Student: The target is a DUF370 domain-containing protein from Alicyclobacillaceae: MLFIHLGGDMMVSTKDVIAILDNKMVNVCDDTRRFLQAADAKGLVFRVESGPEKSIVITETRVFISPISSLTLKKRAGYITDVDG

The starting minibinder has 93 residues: SPEEELERKLRKGFNLFSARLAKRAKNLPNADEIREAIRKAKKTLKKDPKKGAKQLLRFLNRVFGPGKNKVGLPQPDDPEEDKEALAAFLRAA

In silico complex, binder last:
């Protein structure tokens, strides 16, 4: 309810989630890439588990790279309320 | 007037959204950049609420990437008036 599962053992509070992005954004948006690089340099980037890197979950304190798609995580977080009913 | 009501909602939505953004992003590596963007957009908001709202939202798209879901979305327990103001703000872009 108040947490979303990012894969592996990792759960984050929905209150802490700032943005959920498709990992493709790193390739197409320079400002997103720079943000991620800065977060990585500060040791804030955690890869939830080995495998495909499908989504980036930005929280108040950490940035997670998750093997679960951004669409699935957005549904779990309640960001998508009326898509396809 | 309908225009004055929209501008009132946009100002309220901007203030709610920016306060949430500033609080939630304070420990991010770009927190200072976010605070500066809020400050600049708030100056624009005073003259033109729609333009100020678009300015902040465009900044966020550049930083967090384009998408339909952004920080500061209405929460289930928000008062209805706040939800309406946030919705109006989010639609400005």
């Amino acid at each position: 309810m108040l947490f979303i599962h990012l894969g592996g053992d990792m759960m984050v509070s929905t209150k802490d989630v700032i943005a959920i992005l498709d990992n493709k954004m790193v390739n197409v948006c320079d400002d997103t890439r720079r943000f991620l690089q800065a977060a990585d340099a500060k040791g804030l980037v955690f890869r939830v588990e080995s495998g495909p890197e499908k989504s980036i979950v930005i929280t108040e304190t950490r940035v997670f790279i998750s093997p679960i798609s951004s669409l699935t995580l957005k549904k779990r977080a309640g960001y998508i309320t009326d898509v396809d009913g | 007037s309908p225009e004055e009501e929209l501008e009132r909602k946009l100002r309220k939505g901007f203030n709610l959204f920016s306060a949430r953004l500033a609080k939630r992003a304070k420990n991010l590596p770009n927190a200072d950049e976010i605070r500066e963007a809020i400050r600049k957009a708030k100056k624009t908001l005073k003259k033109d609420p729609k333009k100020g709202a678009k300015q902040l939202l465009r900044f966020l798209n550049r930083v967090f990437g384009p998408g339909k879901n952004k920080v500061g979305l209405p929460q289930p327990d928000d008062p209805e008036e706040d939800k309406e103001a946030l919705a109006a703000f989010l639609r400005a872009a």

Where do they meet?

Tutor: Every structure and outcome here is a prediction, with no binding measurement behind it. Binder L28 and F64 cover a hydrophobic strand surface around target I18 and I58, while binder P29 and N30 lie against F35 on a target helix. At the edges, binder R24 and R62 form salt bridges with target E60 and D31, respectively. Each design makes swaps in the parent sequence, meaning the best binder so far, and is compared with it.

Student: What does R24F+N61E+R62K+V63D do?

Tutor: Besides the two salt bridges, this involves R24's hydrogen bonds to the target backbone at K15 and V17, and V63's backbone bond to target T32. N61 has no steady partner. The design ranks worse and has no reliable placement. Phenylalanine cannot make arginine's hydrogen bonds, and an aspartate near target D31 may be repelled, but the four effects cannot be separated.

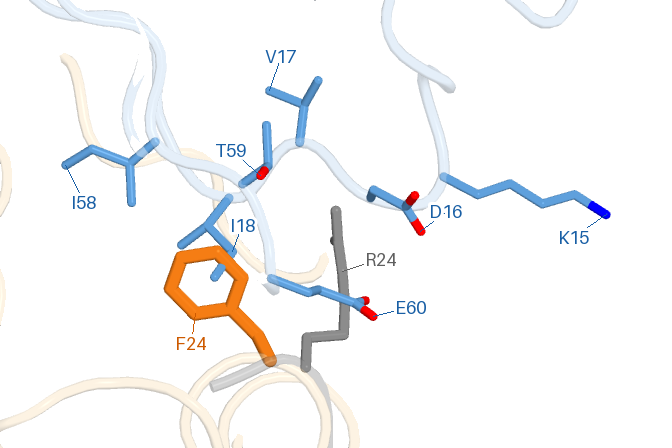
R24F is overlaid on the earlier pose near target K15, V17 and E60, with the old side chain gray, the new one orange and target residues blue. These views use one predicted model apiece and draw its polar contacts as dashes; the description keeps to bonds found in a majority of the models.

Student: And P29Q+L73Y?

Tutor: P29 nestles against target F35, A38, A39 and K42, while L73 makes no lasting contact. The pair is expected to hurt, and the binding geometry becomes uncertain. Proline's compact ring may suit this largely nonpolar helix face better than a flexible, polar glutamine.

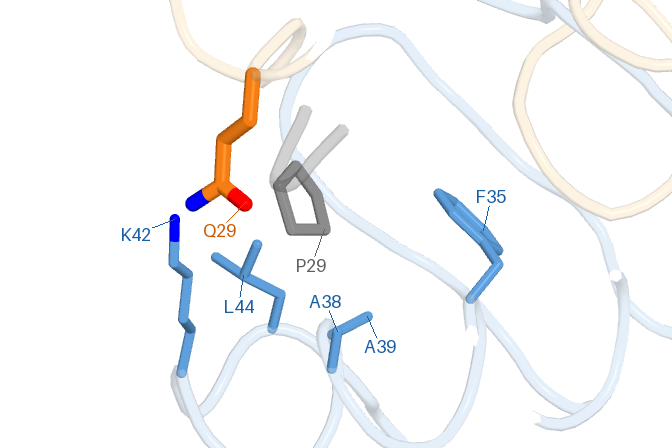
P29Q is overlaid on the earlier pose beside target F35, A38, A39 and K42.

Student: What about L28R+R62E?

Tutor: L28 sits among target I18, F35 and I58, and R62 pairs with target D31. This scores below the parent sequence, with no dependable pose. Either swap could be responsible: one puts a charge in a greasy patch, and the other brings two acids together.

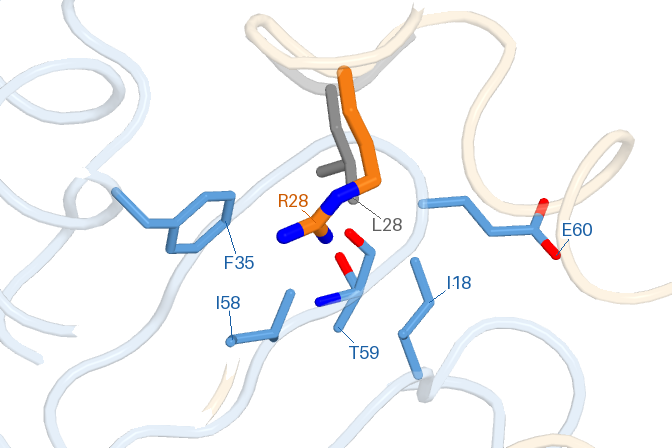
L28R is overlaid on the earlier pose among target I18, F35 and I58.

Student: How does P29Q+F64I fare?

Tutor: P29 rests on the target helix around F35, and F64 covers target I18, A19 and I58. It is a predicted loss, and the new contacts are unresolved. Isoleucine may fill less space than the aromatic ring, though the missing proline could also explain it.

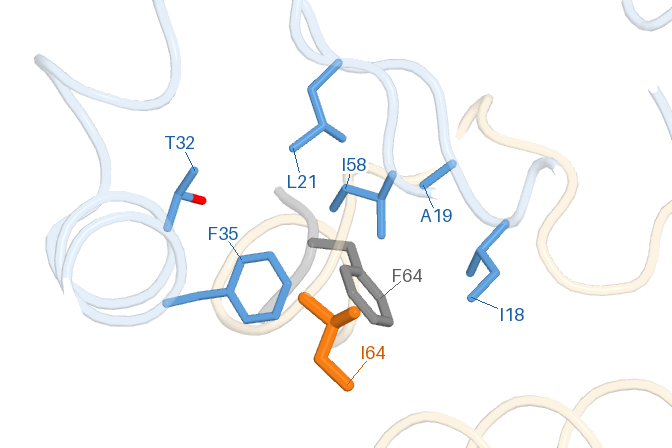
F64I is shown with target I18, A19, F35 and I58.

Student: What happens with L28M+N69D?

Tutor: L28 touches target I18, F35 and I58, whereas N69 only grazes target Y79. The design ranks worse, without a settled pose. Methionine is still hydrophobic, so if that swap is the cause, leucine's branched shape may matter.

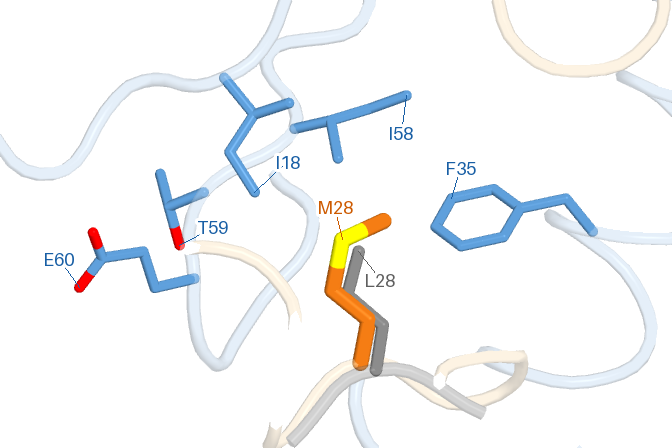
L28M is shown with target I18, F35 and I58.

Student: And R24I+L28N?

Tutor: R24 bonds to target K15, V17 and E60, and L28 occupies the adjacent hydrophobic patch. The pair is predicted to weaken binding. No trustworthy complex emerges, but the chemistry looks mismatched, with a nonpolar side chain facing polar partners and an amide facing nonpolar ones.

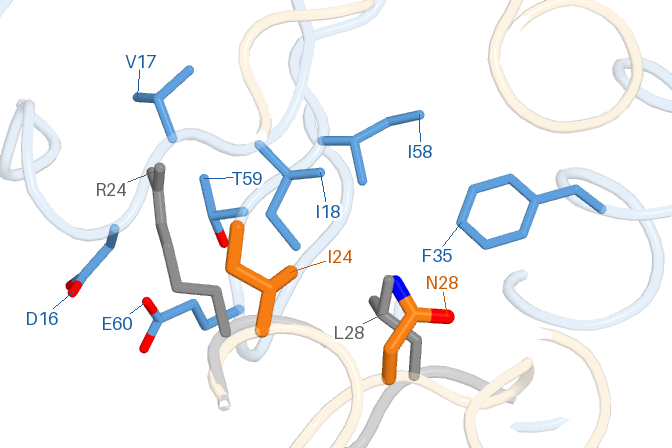
R24I+L28N is overlaid on the earlier pose near target V17, I18, F35 and E60.

Student: What of N30M+N69D?

Tutor: N30 leans on target F35, and N69 has only its faint contact with target Y79. This ranks better and becomes the parent sequence. M30 stays on target F35, while D69 gains a salt bridge to target K74 and a backbone-to-backbone hydrogen bond with target I20. Binder R24 and L28 add contacts with target I18 and E60, respectively, and P29 loses target K42.

Methionine plausibly suits the aromatic ring, and aspartate may fasten its loop beside the target strand. Neither is tested alone, and N69D also appears in the losing design with L28M, so its company matters.

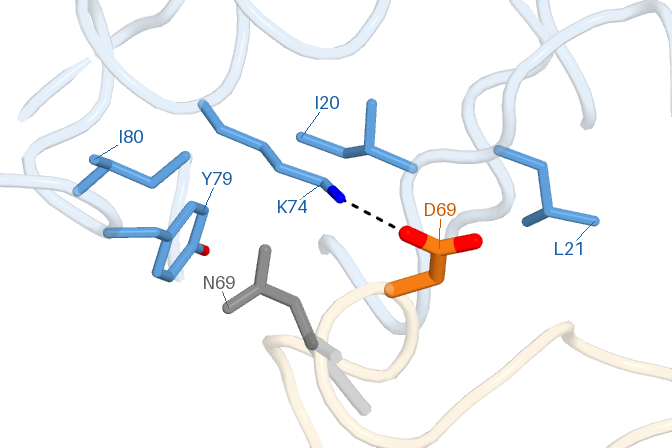
N69D is shown with target I20, K74 and Y79.

Student: What does R24K+K70Y do from there?

Tutor: R24 bonds to the backbone of target K15 and V17, touches target I18 and pairs with target E60. K70 skims target I18 and A19. The design scores above the parent sequence and replaces it. K24 keeps the bond to target K15 and contact with I18 and E60, but lacks the other hydrogen bond and the salt bridge. Y70 still only skims the strand, and L28 loses target E60. These contacts do not explain the gain.

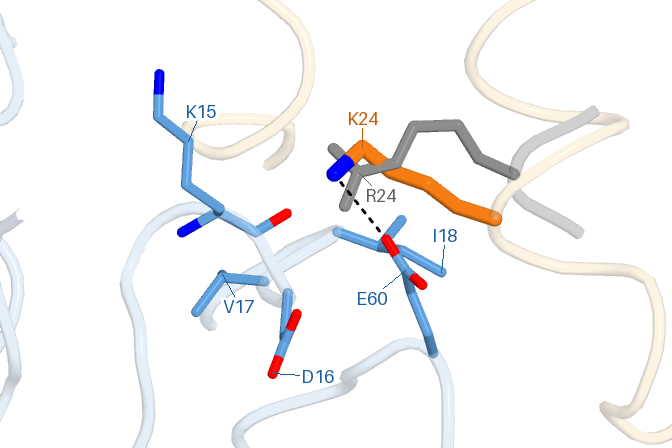
R24K is shown with target K15, V17, I18 and E60.

Student: And K24I+Q75K?

Tutor: K24 donates that hydrogen bond to target K15, which Q75 only brushes. The result is a large predicted loss. I24 still touches target I18 and E60 but cannot make the bond, while K75 now bonds to the backbone of target K15. This suggests that a bond from elsewhere cannot replace a long, positive donor at position 24, although K75 may carry its own cost.

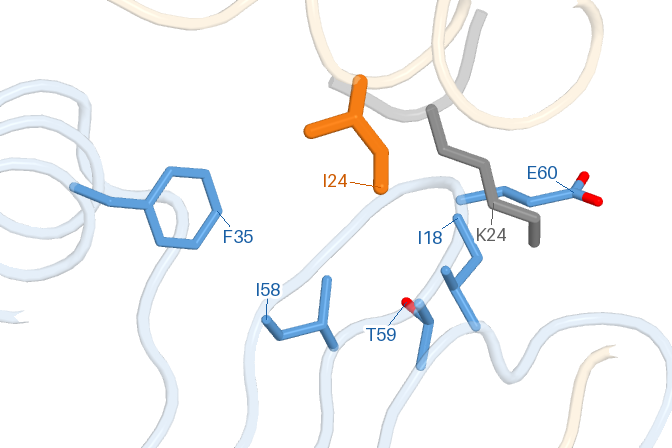
K24I is shown near target I18 and E60, with the old binder overlaid on the new pose.

Student: How about E33D+R62Q?

Tutor: E33, on the binder's second helix, forms a salt bridge with target R34. R62, on the third, forms one with target D31 and makes backbone bonds to target T32. The design ranks far worse. Both bridges vanish, Q62 hardly reaches the target, and M30 loses target R34 and F35, although Y70 gains target A19. Aspartate may be too short and glutamine lacks the charge, which together probably loosens the hold on this helix.

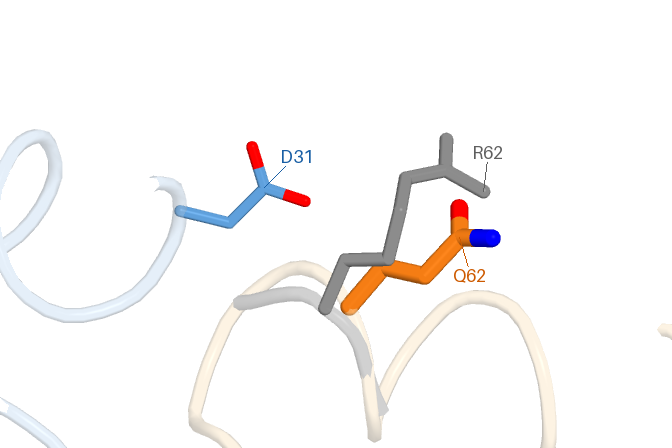
R62Q is shown with target D31.

Student: What about P29E+E33Q?

Tutor: P29 lies against target F35, A38 and A39, and E33 pairs with target R34. This is expected to hurt badly, and the binder's position is unclear. Likely costs are a charge on a nonpolar surface and a neutralized salt bridge partner.

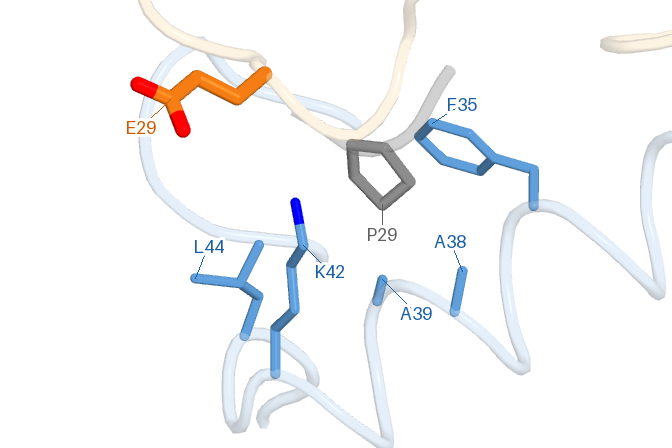
P29E is overlaid on the earlier pose beside target F35, A38 and A39.

Student: And N27S+F64N+D69E+Y70L?

Tutor: N27 lightly touches target L44, as Y70 does target I18 and A19. F64 now rests on target F35 and I58, and D69 engages target I20, L21 and K74. The design scores far below the parent sequence and yields no reliable pose. Replacing an interface phenylalanine with a small amide is a plausible cause, and glutamate's extra length might disturb the loop, but neither is isolated.

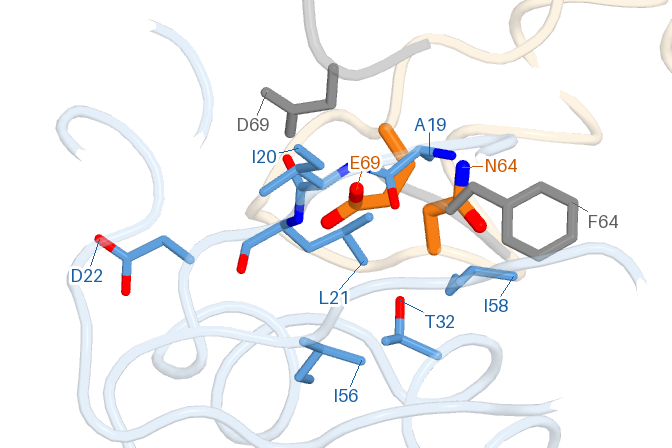
F64N+D69E is overlaid on the earlier pose near target I20, L21 and I58.

Student: What does V63F+R91Q give?

Tutor: V63 touches target F35 and bonds through its backbone to target T32, while R91 has no steady contact. The design ranks worse. F63 keeps the backbone bond but loses target F35, and Q91 stays unengaged. The ring may be too bulky to sit where valine does.

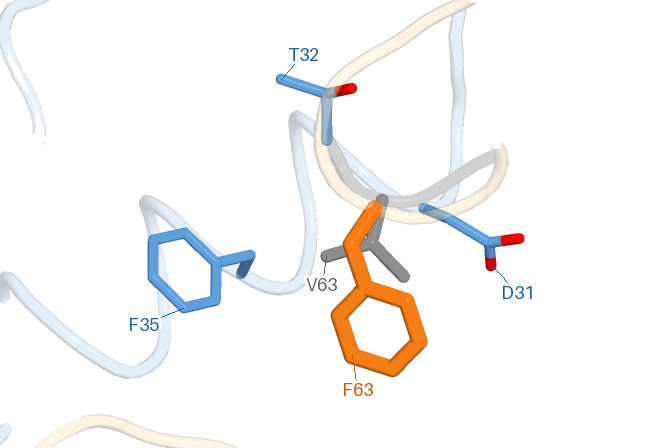
V63F is shown with target D31, T32 and F35.

Student: And A25Y+V71I?

Tutor: A25 just reaches target I18, and V71 is tucked against target I20, K74 and Y79. The pair is predicted to weaken binding greatly. Y25 makes fuller contact with target I18, but I71 loses valine's partners and merely grazes that same isoleucine. Binder M30 and E33 also lose target R34, and V63 loses target F35. Added bulk at either position may shift the whole binder.

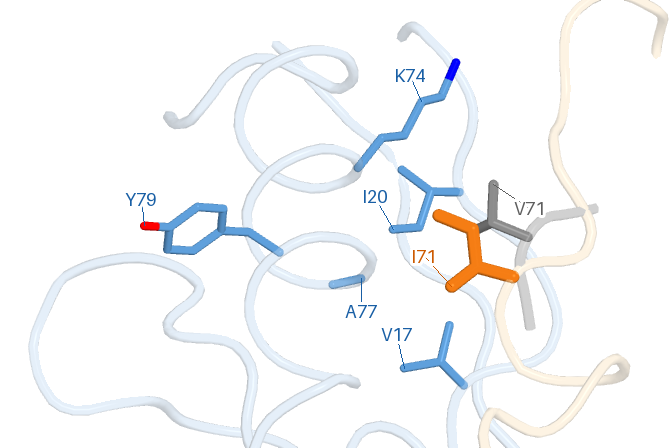
V71I is shown with target I20, K74, A77 and Y79.

Student: How does R62K+G65T+K68A+L73V fare?

Tutor: R62 holds target D31 and T32, and G65 has no steady partner. K68 brushes target K74, and L73 now lies on target I18. This is a predicted gain, and all four swaps enter the parent sequence. T65 reaches target L21, M25 and T32. K62 lacks the salt bridge but touches target C29 and D31 and keeps the backbone bonds. A68 and V73 make only faint contacts. Binder P66, Y70 and P76 gain target V28, A19 and L2, respectively, while M30 loses target R34.

Threonine filling space that glycine leaves empty is an attractive explanation, though the credit belongs to the set.

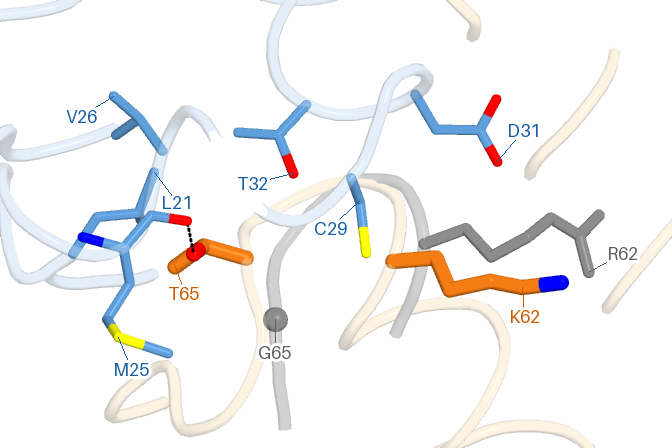
R62K+G65T is shown with target L21, M25, C29, D31 and T32.

Student: What about M30I+Q75L?

Tutor: M30 contacts target F35, and Q75 now rests against target K15. The design ranks far worse. I30 keeps its partner, but L75 has none. Although L28 gains target I18, E33 loses its salt bridge, and K62 loses target C29 and its backbone-to-backbone bond with target T32. Isoleucine's branching near the backbone may displace these neighbors, or leucine may suit the polar edge poorly.

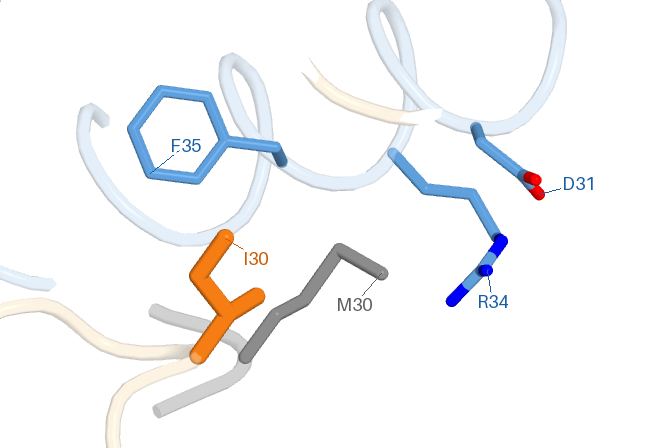
M30I is shown with target D31, R34 and F35.

Student: And P29R+Q75N?

Tutor: P29 sits on target F35, A38 and A39, and Q75 on target K15. This is a large predicted loss, with no clear placement. Designs with glutamine, glutamate or arginine at position 29 all lose. Each carries another swap, but the pattern suggests a need for proline's shape and rigidity.

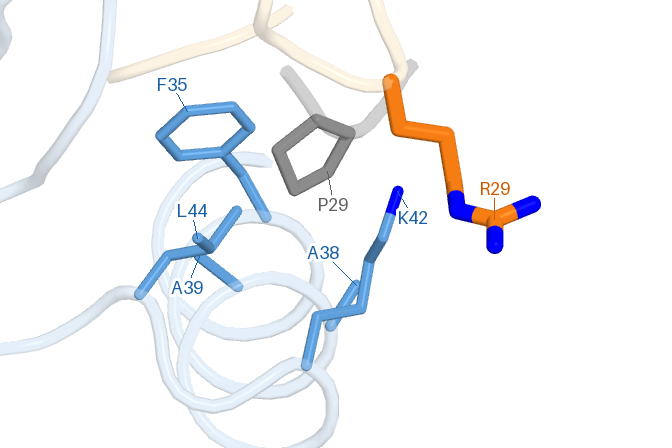
P29R is overlaid on the earlier pose beside target F35, A38, A39 and K42.

Student: What happens with K24E+F64M+D69P+P74E?

Tutor: K24 bonds to target K15 beside target E60, and F64 covers target F35 and I58. D69 holds target I20 and K74, and P74 makes a backbone bond to target Y79. The design scores far below the parent sequence, and its contacts cannot be assigned. E24 may repel target E60, while proline at 69 has neither a negative charge nor a backbone NH to donate.

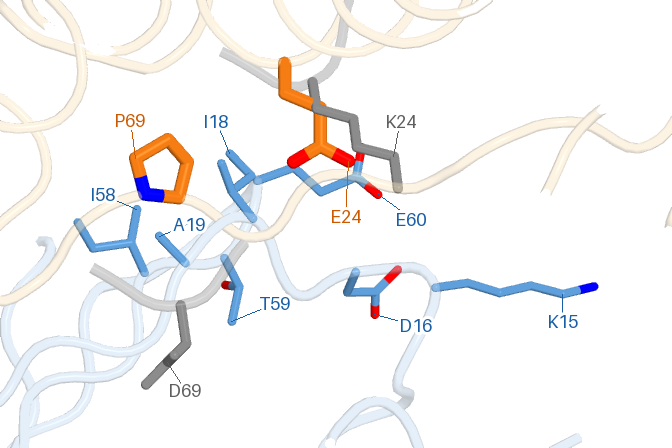
K24E+D69P is overlaid on the earlier pose with target K15, I18, A19 and E60.

Student: Which design is best overall?

Tutor: The one carrying R24K+N30M+R62K+G65T+K68A+N69D+K70Y+L73V. It ranks far better than the start and has a confidently predicted interface. Its sequence is: SPEEELERKLRKGFNLFSARLAKKAKNLPMADEIREAIRKAKKTLKKDPKKGAKQLLRFLNKVFTPGADYVGVPQPDDPEEDKEALAAFLRAA

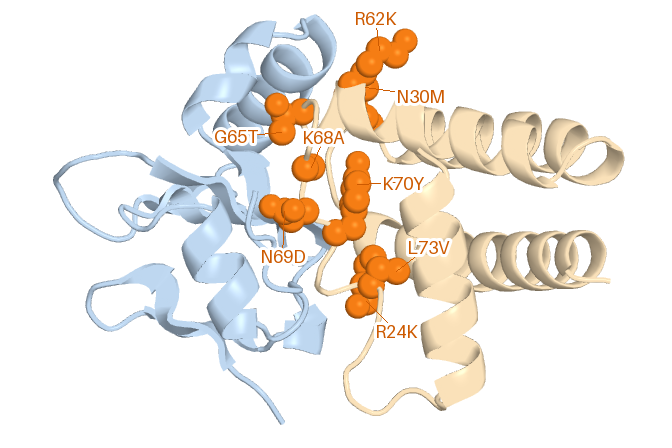
The final complex shows the target in pale blue and the binder in pale orange, with side chains that differ from the start as orange spheres.

Student: So what does this target want from a binder?

Tutor: The predictions favor a closely fitted hydrophobic center, with binder L28, P29, M30, V63 and F64 surrounding target F35. Beside it, they favor a loop that follows the target surface: a small T65 against target L21 and M25, an acidic D69 pairing with target K74 and the backbone of I20, and a compact V71 near target Y79. At the edges, they favor long positive side chains at binder positions 24 and 62, a glutamate at 33 that reaches target R34, and glutamine at 75 against target K15.

They disfavor polar or charged swaps in the center, replacing P29, extra bulk around 25, 63 and 71, and acids facing target D31 or E60. Even swaps between hydrophobic residues often appear in losing designs, so shape seems to matter along with chemistry. Because every design changes several residues, each single-position preference remains an inference.